Fitting a nanobody to an acidic surface of an Endozoicomonas protein

An acidic protein surface poses a problem for any binder: its carboxylates are well solvated, and covering them is costly unless hydrogen bonds or opposite charges replace the lost water. The target here, a signal peptide protein from Endozoicomonas, presented such a surface, interspersed with nonpolar side chains and made up largely of loops. The binder was a nanobody of 113 residues. All structures and outcomes described here were predicted by computation, and none came from an experiment.

Target sequence: MLRKVLLTASILIMPAISFANGYVGQWHTVNEDTKKAESLVTIWEEGDELKGKIERILDPEARDMVCEKCEGDKKNKKLEGLTFIWGMEKEGSQYDDGKILDPTSGKIYSASMKLIEKGEKLEVRGYLGFAMLGRTQVWVKAE

Starting nanobody sequence: DVQLQASGGGSVQAGGSLRLSCVASQNGFGMNTVGWYRQVPGSQRERVALIYNGVPQYAGSVEGRFTISRDNAKNSIYLQMNNLKPEDSAVYYCRAFVDKEYWGQGTQVTVSS

Modelled complex:
């Protein structure tokens, strides 16, 4: 009796280990006084750079607001859906040399980002040529 | 919870000015969104002015006449109302959004012709 041994060649295909970019995904912007979330921001890769947009404004009454002081193609665009972070370049373990748009003034600042607290928080800094005139926000990872 | 106390209403002749104030109950409690709404009896409450992340927005009927502002040090929200018209007569409510919406009790504004 010939024993049919189906040699299933168990090719040990190691699953491709995808190293997630810890910057990519959704983040809550946080009011620095109340420690409460204000908006949801999506950060994504486009080529070797990061971009960010306002995915959702948490206050329903503010969702139809526009960037009245913005210039160019962003003038009078809704804040919700606005790409306001771009050109973020990897610099070691952080991102730098990007741009961040302040919808309040329509001004564009240089931007940097770094992960803190084991990647659970995102430090976002906007600055002018004088590094001492920068502003820093800390965003929290959204679920 | 945040409690909001509105004041500064009153009676004024058309063309006059009033300044509304709204004080929040907790110091250092930043308000994510602040605004002023108004209501005439029998109508829905309407948005008059809003500040989100420092960006103001106004109803078309009040643009150029009203100015919303906030003073975080005083935990206060203001509405400067100039060139008042009879159709501006309403109860004015301040609103803040922090983790949910919070409303003041309202203050009556009456504009006579």

Residues are numbered sequentially along each chain, without an antibody numbering scheme. At the start, the binder's T33, Y37, R47 and R95 met the target's acidic D59, E61 and D64. Its CDR2 loop covered a nonpolar patch formed by the target's I57, A62, M65 and L79, while CDR1 and CDR3 reached toward the target's K36 to E38. Each design was made from the running best and compared with it.

The first design, F29->N/G30->R/L50->T, was predicted to destabilize the complex severely. The two CDR1 positions had only grazed the target's D33 and T34, whereas L50 in CDR2 had rested against the target's A62 and M65. No reliable binding arrangement emerged afterward. A shorter, more polar side chain at 50 may have covered that patch poorly, but the three changes could not be separated.

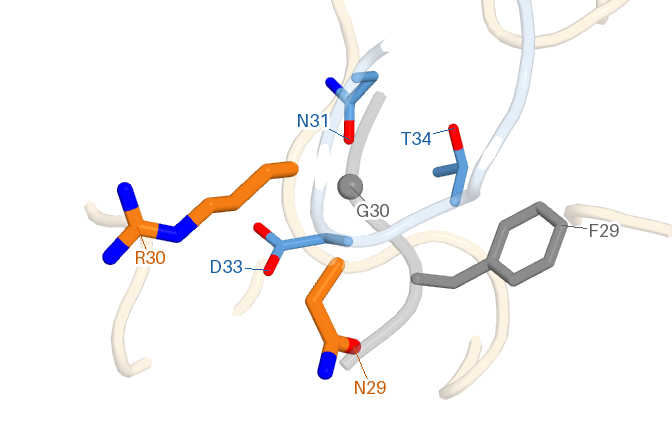
G30->R and F29->N near the target's N31, D33 and T34, with old side chains in gray, new ones in orange and target residues in blue. Here and below, any dashes link polar atoms that lie close in one sampled model; the text follows the consensus of the predictions, so the two can differ.

N53->S, in CDR2, was predicted to be beneficial. Asparagine had used its backbone to hydrogen bond with the target's T104; serine instead bonded to the target's E38. The binder's Y52 also gained a hydrogen bond to the backbone of E38, and its F97 gained contact with the target's P60. A small hydroxyl side chain probably suited the nearby carboxylate and let the loops settle closer. This design became the running best.

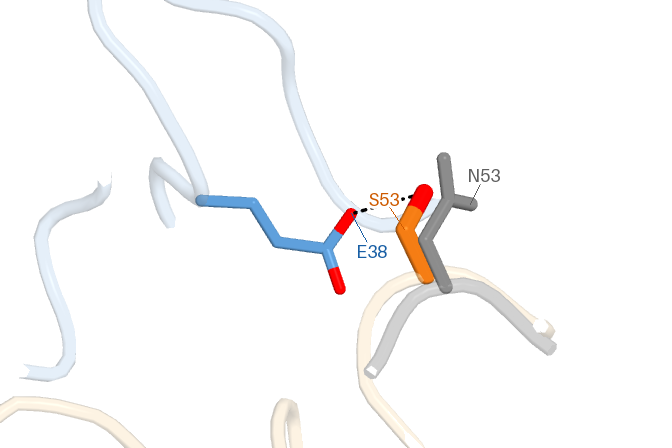
N53->S beside the target's E38.

S53->D/G54->T gave a predicted loss. Threonine turned a marginal contact with the target's T104 into packing and a hydrogen bond, but aspartate replaced serine's bond to the target's E38 with a close approach of two negative charges. That repulsion was the likelier cause, and S53 was kept.

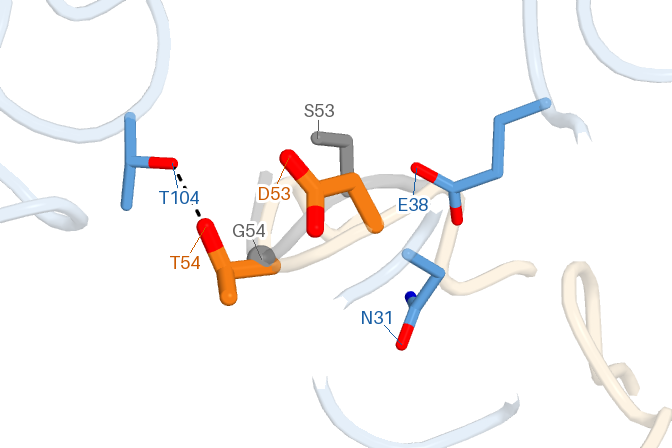
S53->D and G54->T with the target's N31, E38 and T104.

G54->L/D99->H was predicted to diminish binding. Despite its size, leucine made no more of the target's T104 than glycine had. In CDR3, D99 had lightly brushed the target's K36, and histidine found no lasting partner. Removing a negative charge near a lysine, or a flexible glycine from a loop, might have mattered, but these faint contacts did not explain the result.

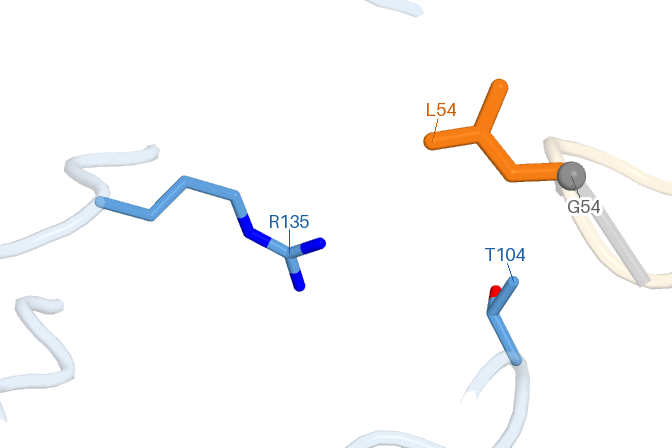
G54->L near the target's T104 and R135.

Y52->W/F97->Y produced a large predicted gain. Tryptophan gave up tyrosine's hydrogen bond to the backbone of the target's E38, but retained contact with I57, A62 and M65 and extended across E38, S39 and L79. Its broad indole ring seemed well matched to this largely nonpolar patch. In CDR3, Y97 still lay along the target's L58, D59 and P60 and added a hydrogen bond to the L58 backbone, while the binder's D99 formed a salt bridge with the target's K36. Either change could have contributed, and both entered the running best.

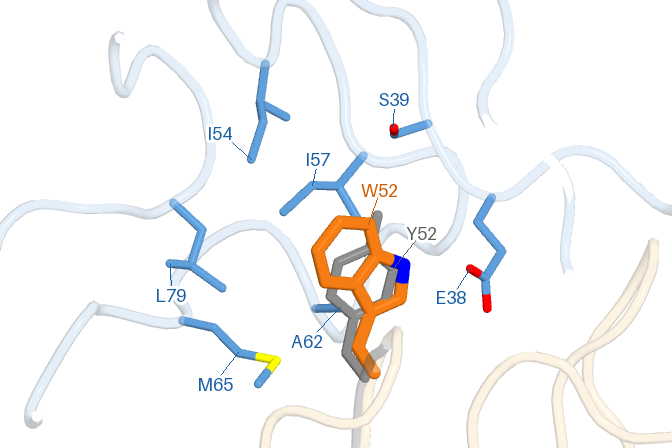
Y52->W among the target's E38, S39, I57, A62, M65 and L79.

S53->L/Y58->R/Y97->A was predicted to be strongly deleterious. Leucine could not reproduce serine's hydrogen bond to the target's E38, and alanine left only a trace of the ring's contact with the target's L58 to P60. The binder's position 58 had no persistent partner before or after. The losses at 53 and 97 therefore offered the more plausible explanation, although their shares were unknown.

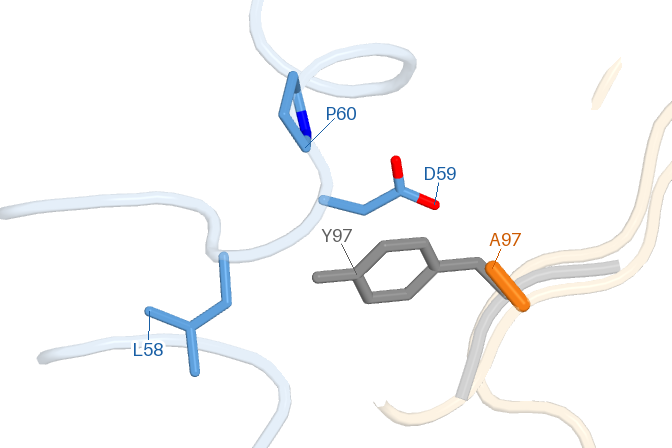
Y97->A beside the target's L58, D59 and P60.

Q57->N/D99->E was predicted to be neutral. The shorter amide at CDR2 position 57 still touched the target's M65 and hydrogen bonded to the backbone of V66. Glutamate preserved the salt bridge with the target's K36 and added some packing against it. Both changes conserved the functional group, which probably explained their tolerance. Neither was adopted.

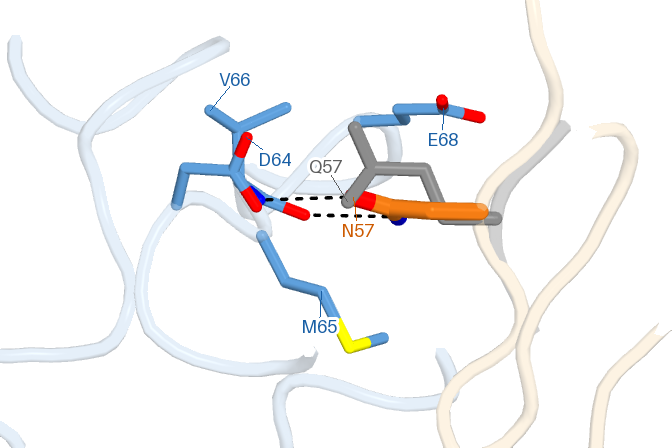
Q57->N with the target's D64, M65, V66 and E68.

W52->I/Y97->R/V98->D was predicted to diminish binding sharply, and the nanobody could no longer be placed with confidence. The changes removed the indole from the target's nonpolar patch, the ring from its L58 to P60 segment, and the valine from beside its K36. The new charges might have seemed complementary to the target's D59 and K36, but apparently could not make up for so much lost packing.

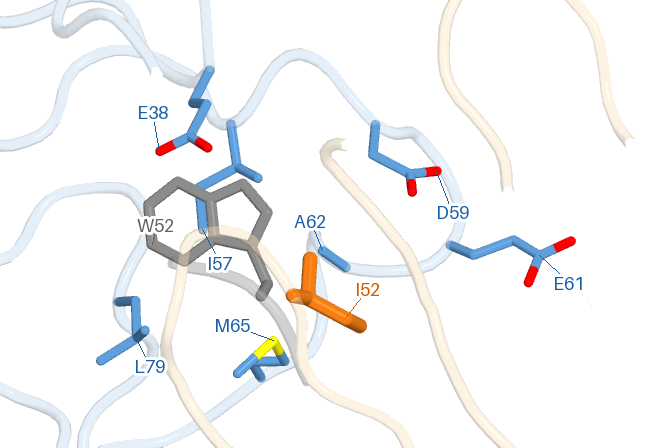
W52->I with the target's E38, I57, A62, M65 and L79.

G30->H/Q57->N left predicted binding essentially unchanged. Histidine reached the target's D33 and T34, where glycine had scarcely met T34, and asparagine again preserved the contacts with the target's M65 and V66. The added CDR1 contact brought no evident benefit, so the running best stood.

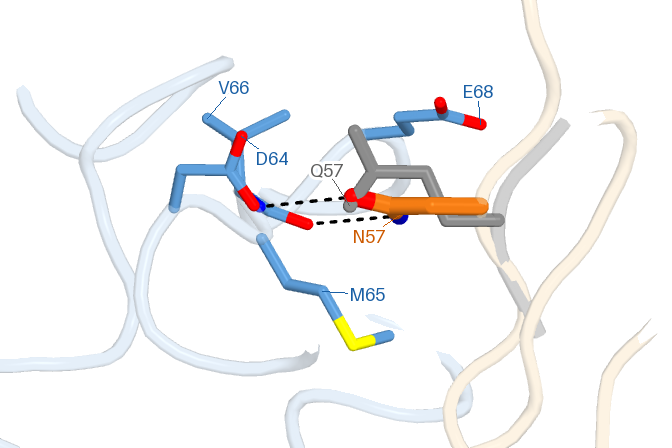
Q57->N beside the target's M65 and V66, with D64 and E68 nearby.

For T33->M/S53->H, the predicted loss was large. Methionine in CDR1 spread over the target's D59, E61 and A62 but lacked threonine's hydrogen bond to D59. Histidine kept a bond to the target's E38 and also touched T104. Although the binder's D99 gained packing with the target's K36, its N32 lost contact with the target's N31 and T34, including a hydrogen bond. The bulkier side chains may have displaced CDR1 while leaving a covered carboxylate less well satisfied.

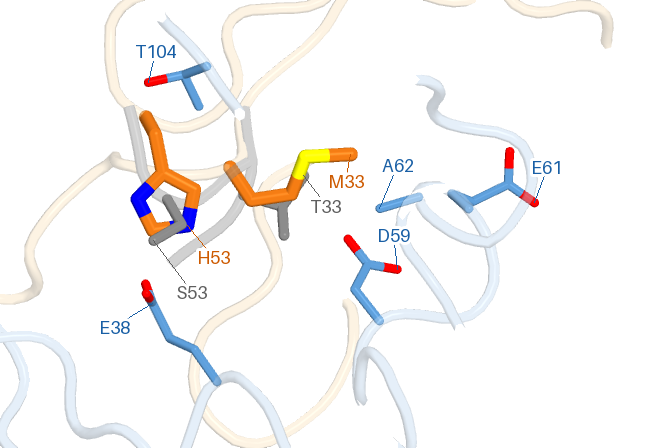
T33->M and S53->H with the target's E38, D59, E61, A62 and T104.

N32->D was predicted to destabilize the complex. The CDR1 asparagine had nestled among the target's N31, T34 and E38, hydrogen bonding to T34 and the backbone of A37. Aspartate kept only the contact with E38, now between like charges. Because the two side chains are nearly the same shape, this single change pointed to a need for an uncharged group able to donate hydrogen bonds.

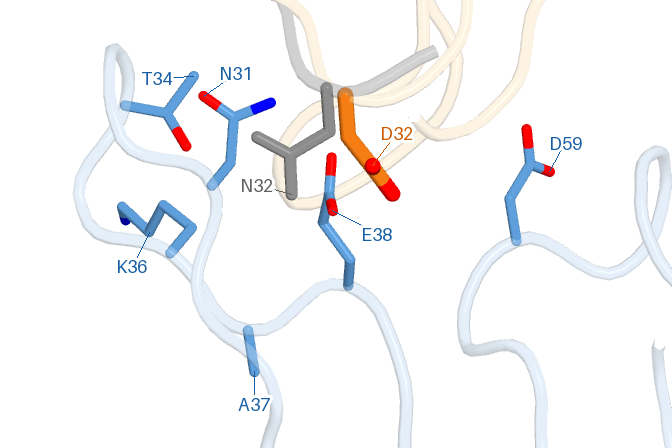
N32->D among the target's N31, T34, A37 and E38.

G54->A had a neutral predicted effect. The backbone at this CDR2 position formed a hydrogen bond with the target's T104, which glycine had only skimmed. A methyl group evidently fitted, but offered no clear advantage, and glycine remained.

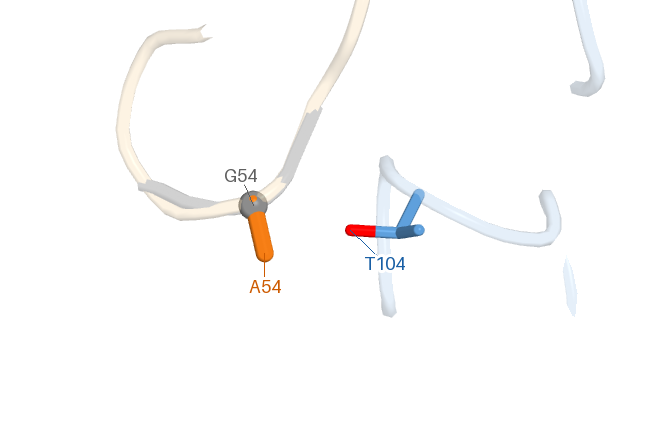
G54->A next to the target's T104.

V98->L was predicted neither to boost nor to diminish binding. The longer CDR3 side chain retained contact with the target's K36 and reached T34. Meanwhile, the binder's N32 lost its packing against T34, and its D99 lost the salt bridge with K36. The gains and losses may have cancelled, and valine was retained.

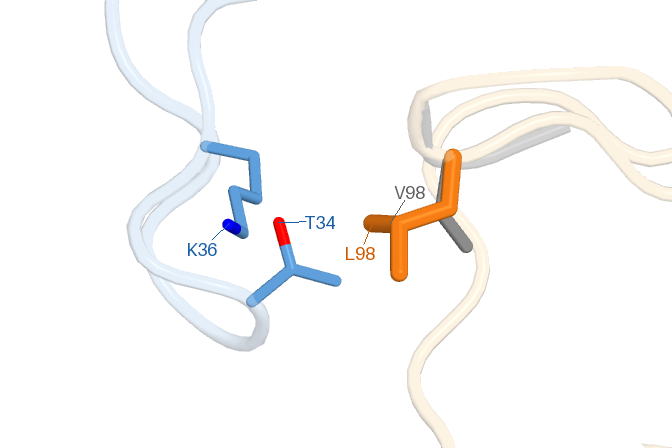
V98->L with the target's T34 and K36.

Y58->Q/R95->N was predicted to be deleterious. Glutamine at 58 made only a glancing contact with the target's E68, which the binder's Q57 also now touched. In CDR3, R95 had formed a salt bridge with the target's D59 and lain against E61; asparagine did neither. The binder's E101 now sat close to both acids, and its D99 lost the bridge to the target's K36. Relief of a like-charge contact between the binder's E63 and the target's E68 apparently did not compensate. Arginine had probably both paired with the acidic cluster and screened it from E101.

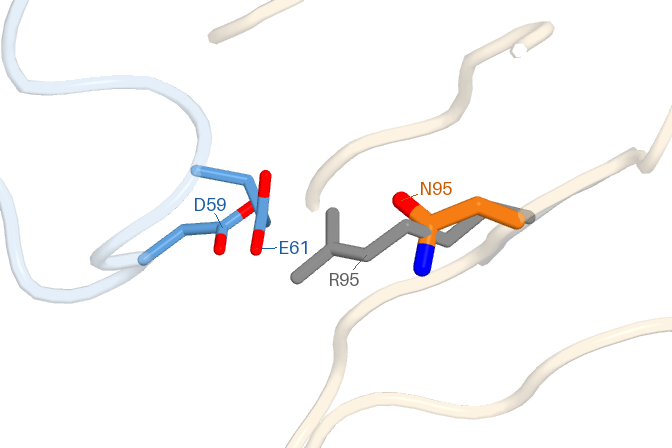
R95->N beside the target's D59 and E61.

G30->P/Y97->F yielded no appreciable predicted gain or loss. Proline rested against the target's T34. Phenylalanine lost the hydrogen bond to the backbone of the target's L58 but preserved the packing along L58 to P60. Unless proline masked a loss, the ring mattered more than its hydroxyl, which suggested that W52 had supplied much of the earlier predicted gain. The running best was unchanged.

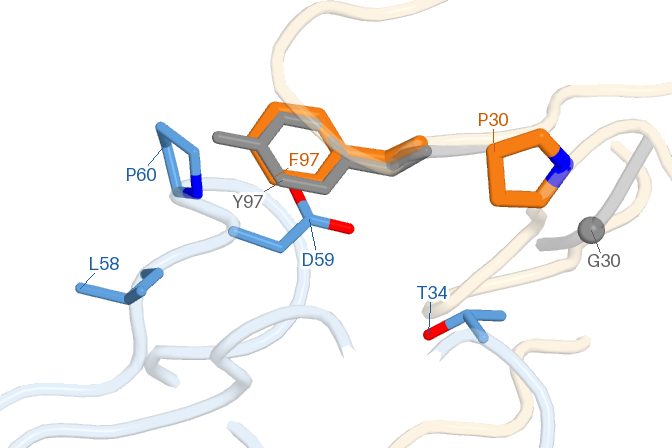
Y97->F and G30->P with the target's T34, L58, D59 and P60.

R95->K was predicted to diminish binding. Lysine maintained both the salt bridge with the target's D59 and the contact with E61. As with asparagine, however, the binder's E101 came close to these acids, and its D99 lost the bridge to the target's K36. Positive charge alone thus seemed insufficient; arginine's broad guanidinium group, with its additional hydrogen bond donors, may have organized the surrounding carboxylates better.

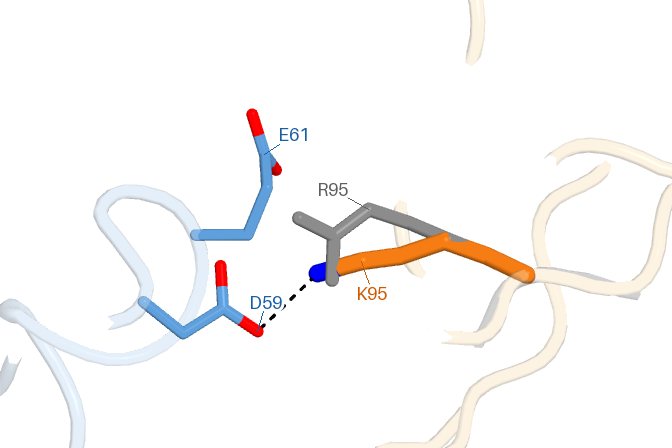
R95->K beside the target's D59 and E61.

G30->I/P56->I/D99->E was predicted to stabilize the complex. Isoleucine at 30 lay against the target's D33 and T34, and glutamate added packing to the salt bridge with the target's K36. In CDR2, P56 had grazed the target's M65, whereas isoleucine had no sustained contact. Similar contacts at 30 and 99 had appeared in designs predicted to be neutral, so they did not fully explain the gain. Replacing proline may have relaxed CDR2, but this was never examined alone. All three changes were carried forward.

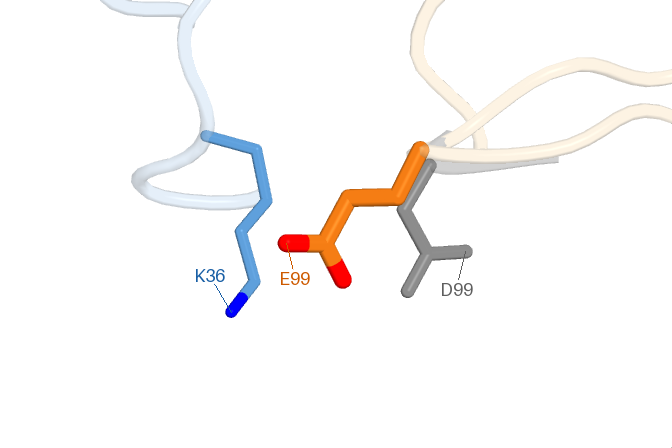
D99->E with the target's K36.

This design was the best overall, combining G30->I/Y52->W/N53->S/P56->I/F97->Y/D99->E. It had a confidently modelled interface and a large predicted gain over the starting nanobody.

Final nanobody sequence: DVQLQASGGGSVQAGGSLRLSCVASQNGFIMNTVGWYRQVPGSQRERVALIWSGVIQYAGSVEGRFTISRDNAKNSIYLQMNNLKPEDSAVYYCRAYVEKEYWGQGTQVTVSS

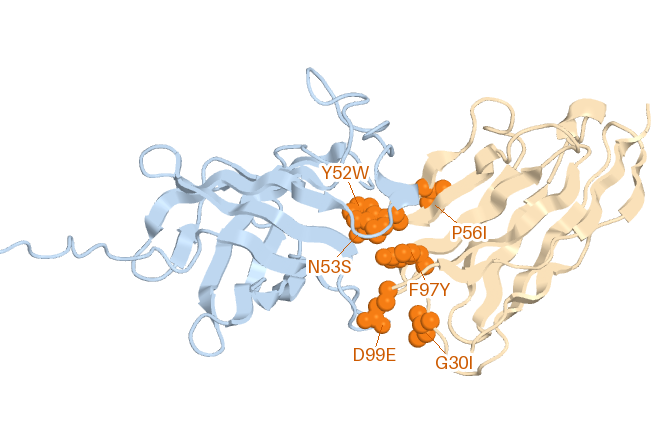
The final complex, with the target in pale blue, the binder in pale orange and the side chains that differ from the start as orange spheres.

For this target, the predictions favored aromatic packing surrounded by well-matched polar groups. The binder was best served by tryptophan at 52, flanked by L50 and V55, over the target's nonpolar patch, and by an aromatic ring at 97 along the target's L58 to P60. Against the target's acids, the favored residues were arginine at 95, a neutral amide at 32 and small hydroxyl side chains at 33 and 53, supported by the unvaried framework residues Y37 and R47. An amide at 57 suited the backbone of the target's V66, while an aliphatic residue at 98 and an acid at 99 suited its K36. Positions 30 and 54 allowed some variation. The predictions argued against negative charge near the target's E38, against replacing R95 even with lysine and, on the evidence of combined changes, against bulk at 33 and 53 or removal of the rings at 52 and 97.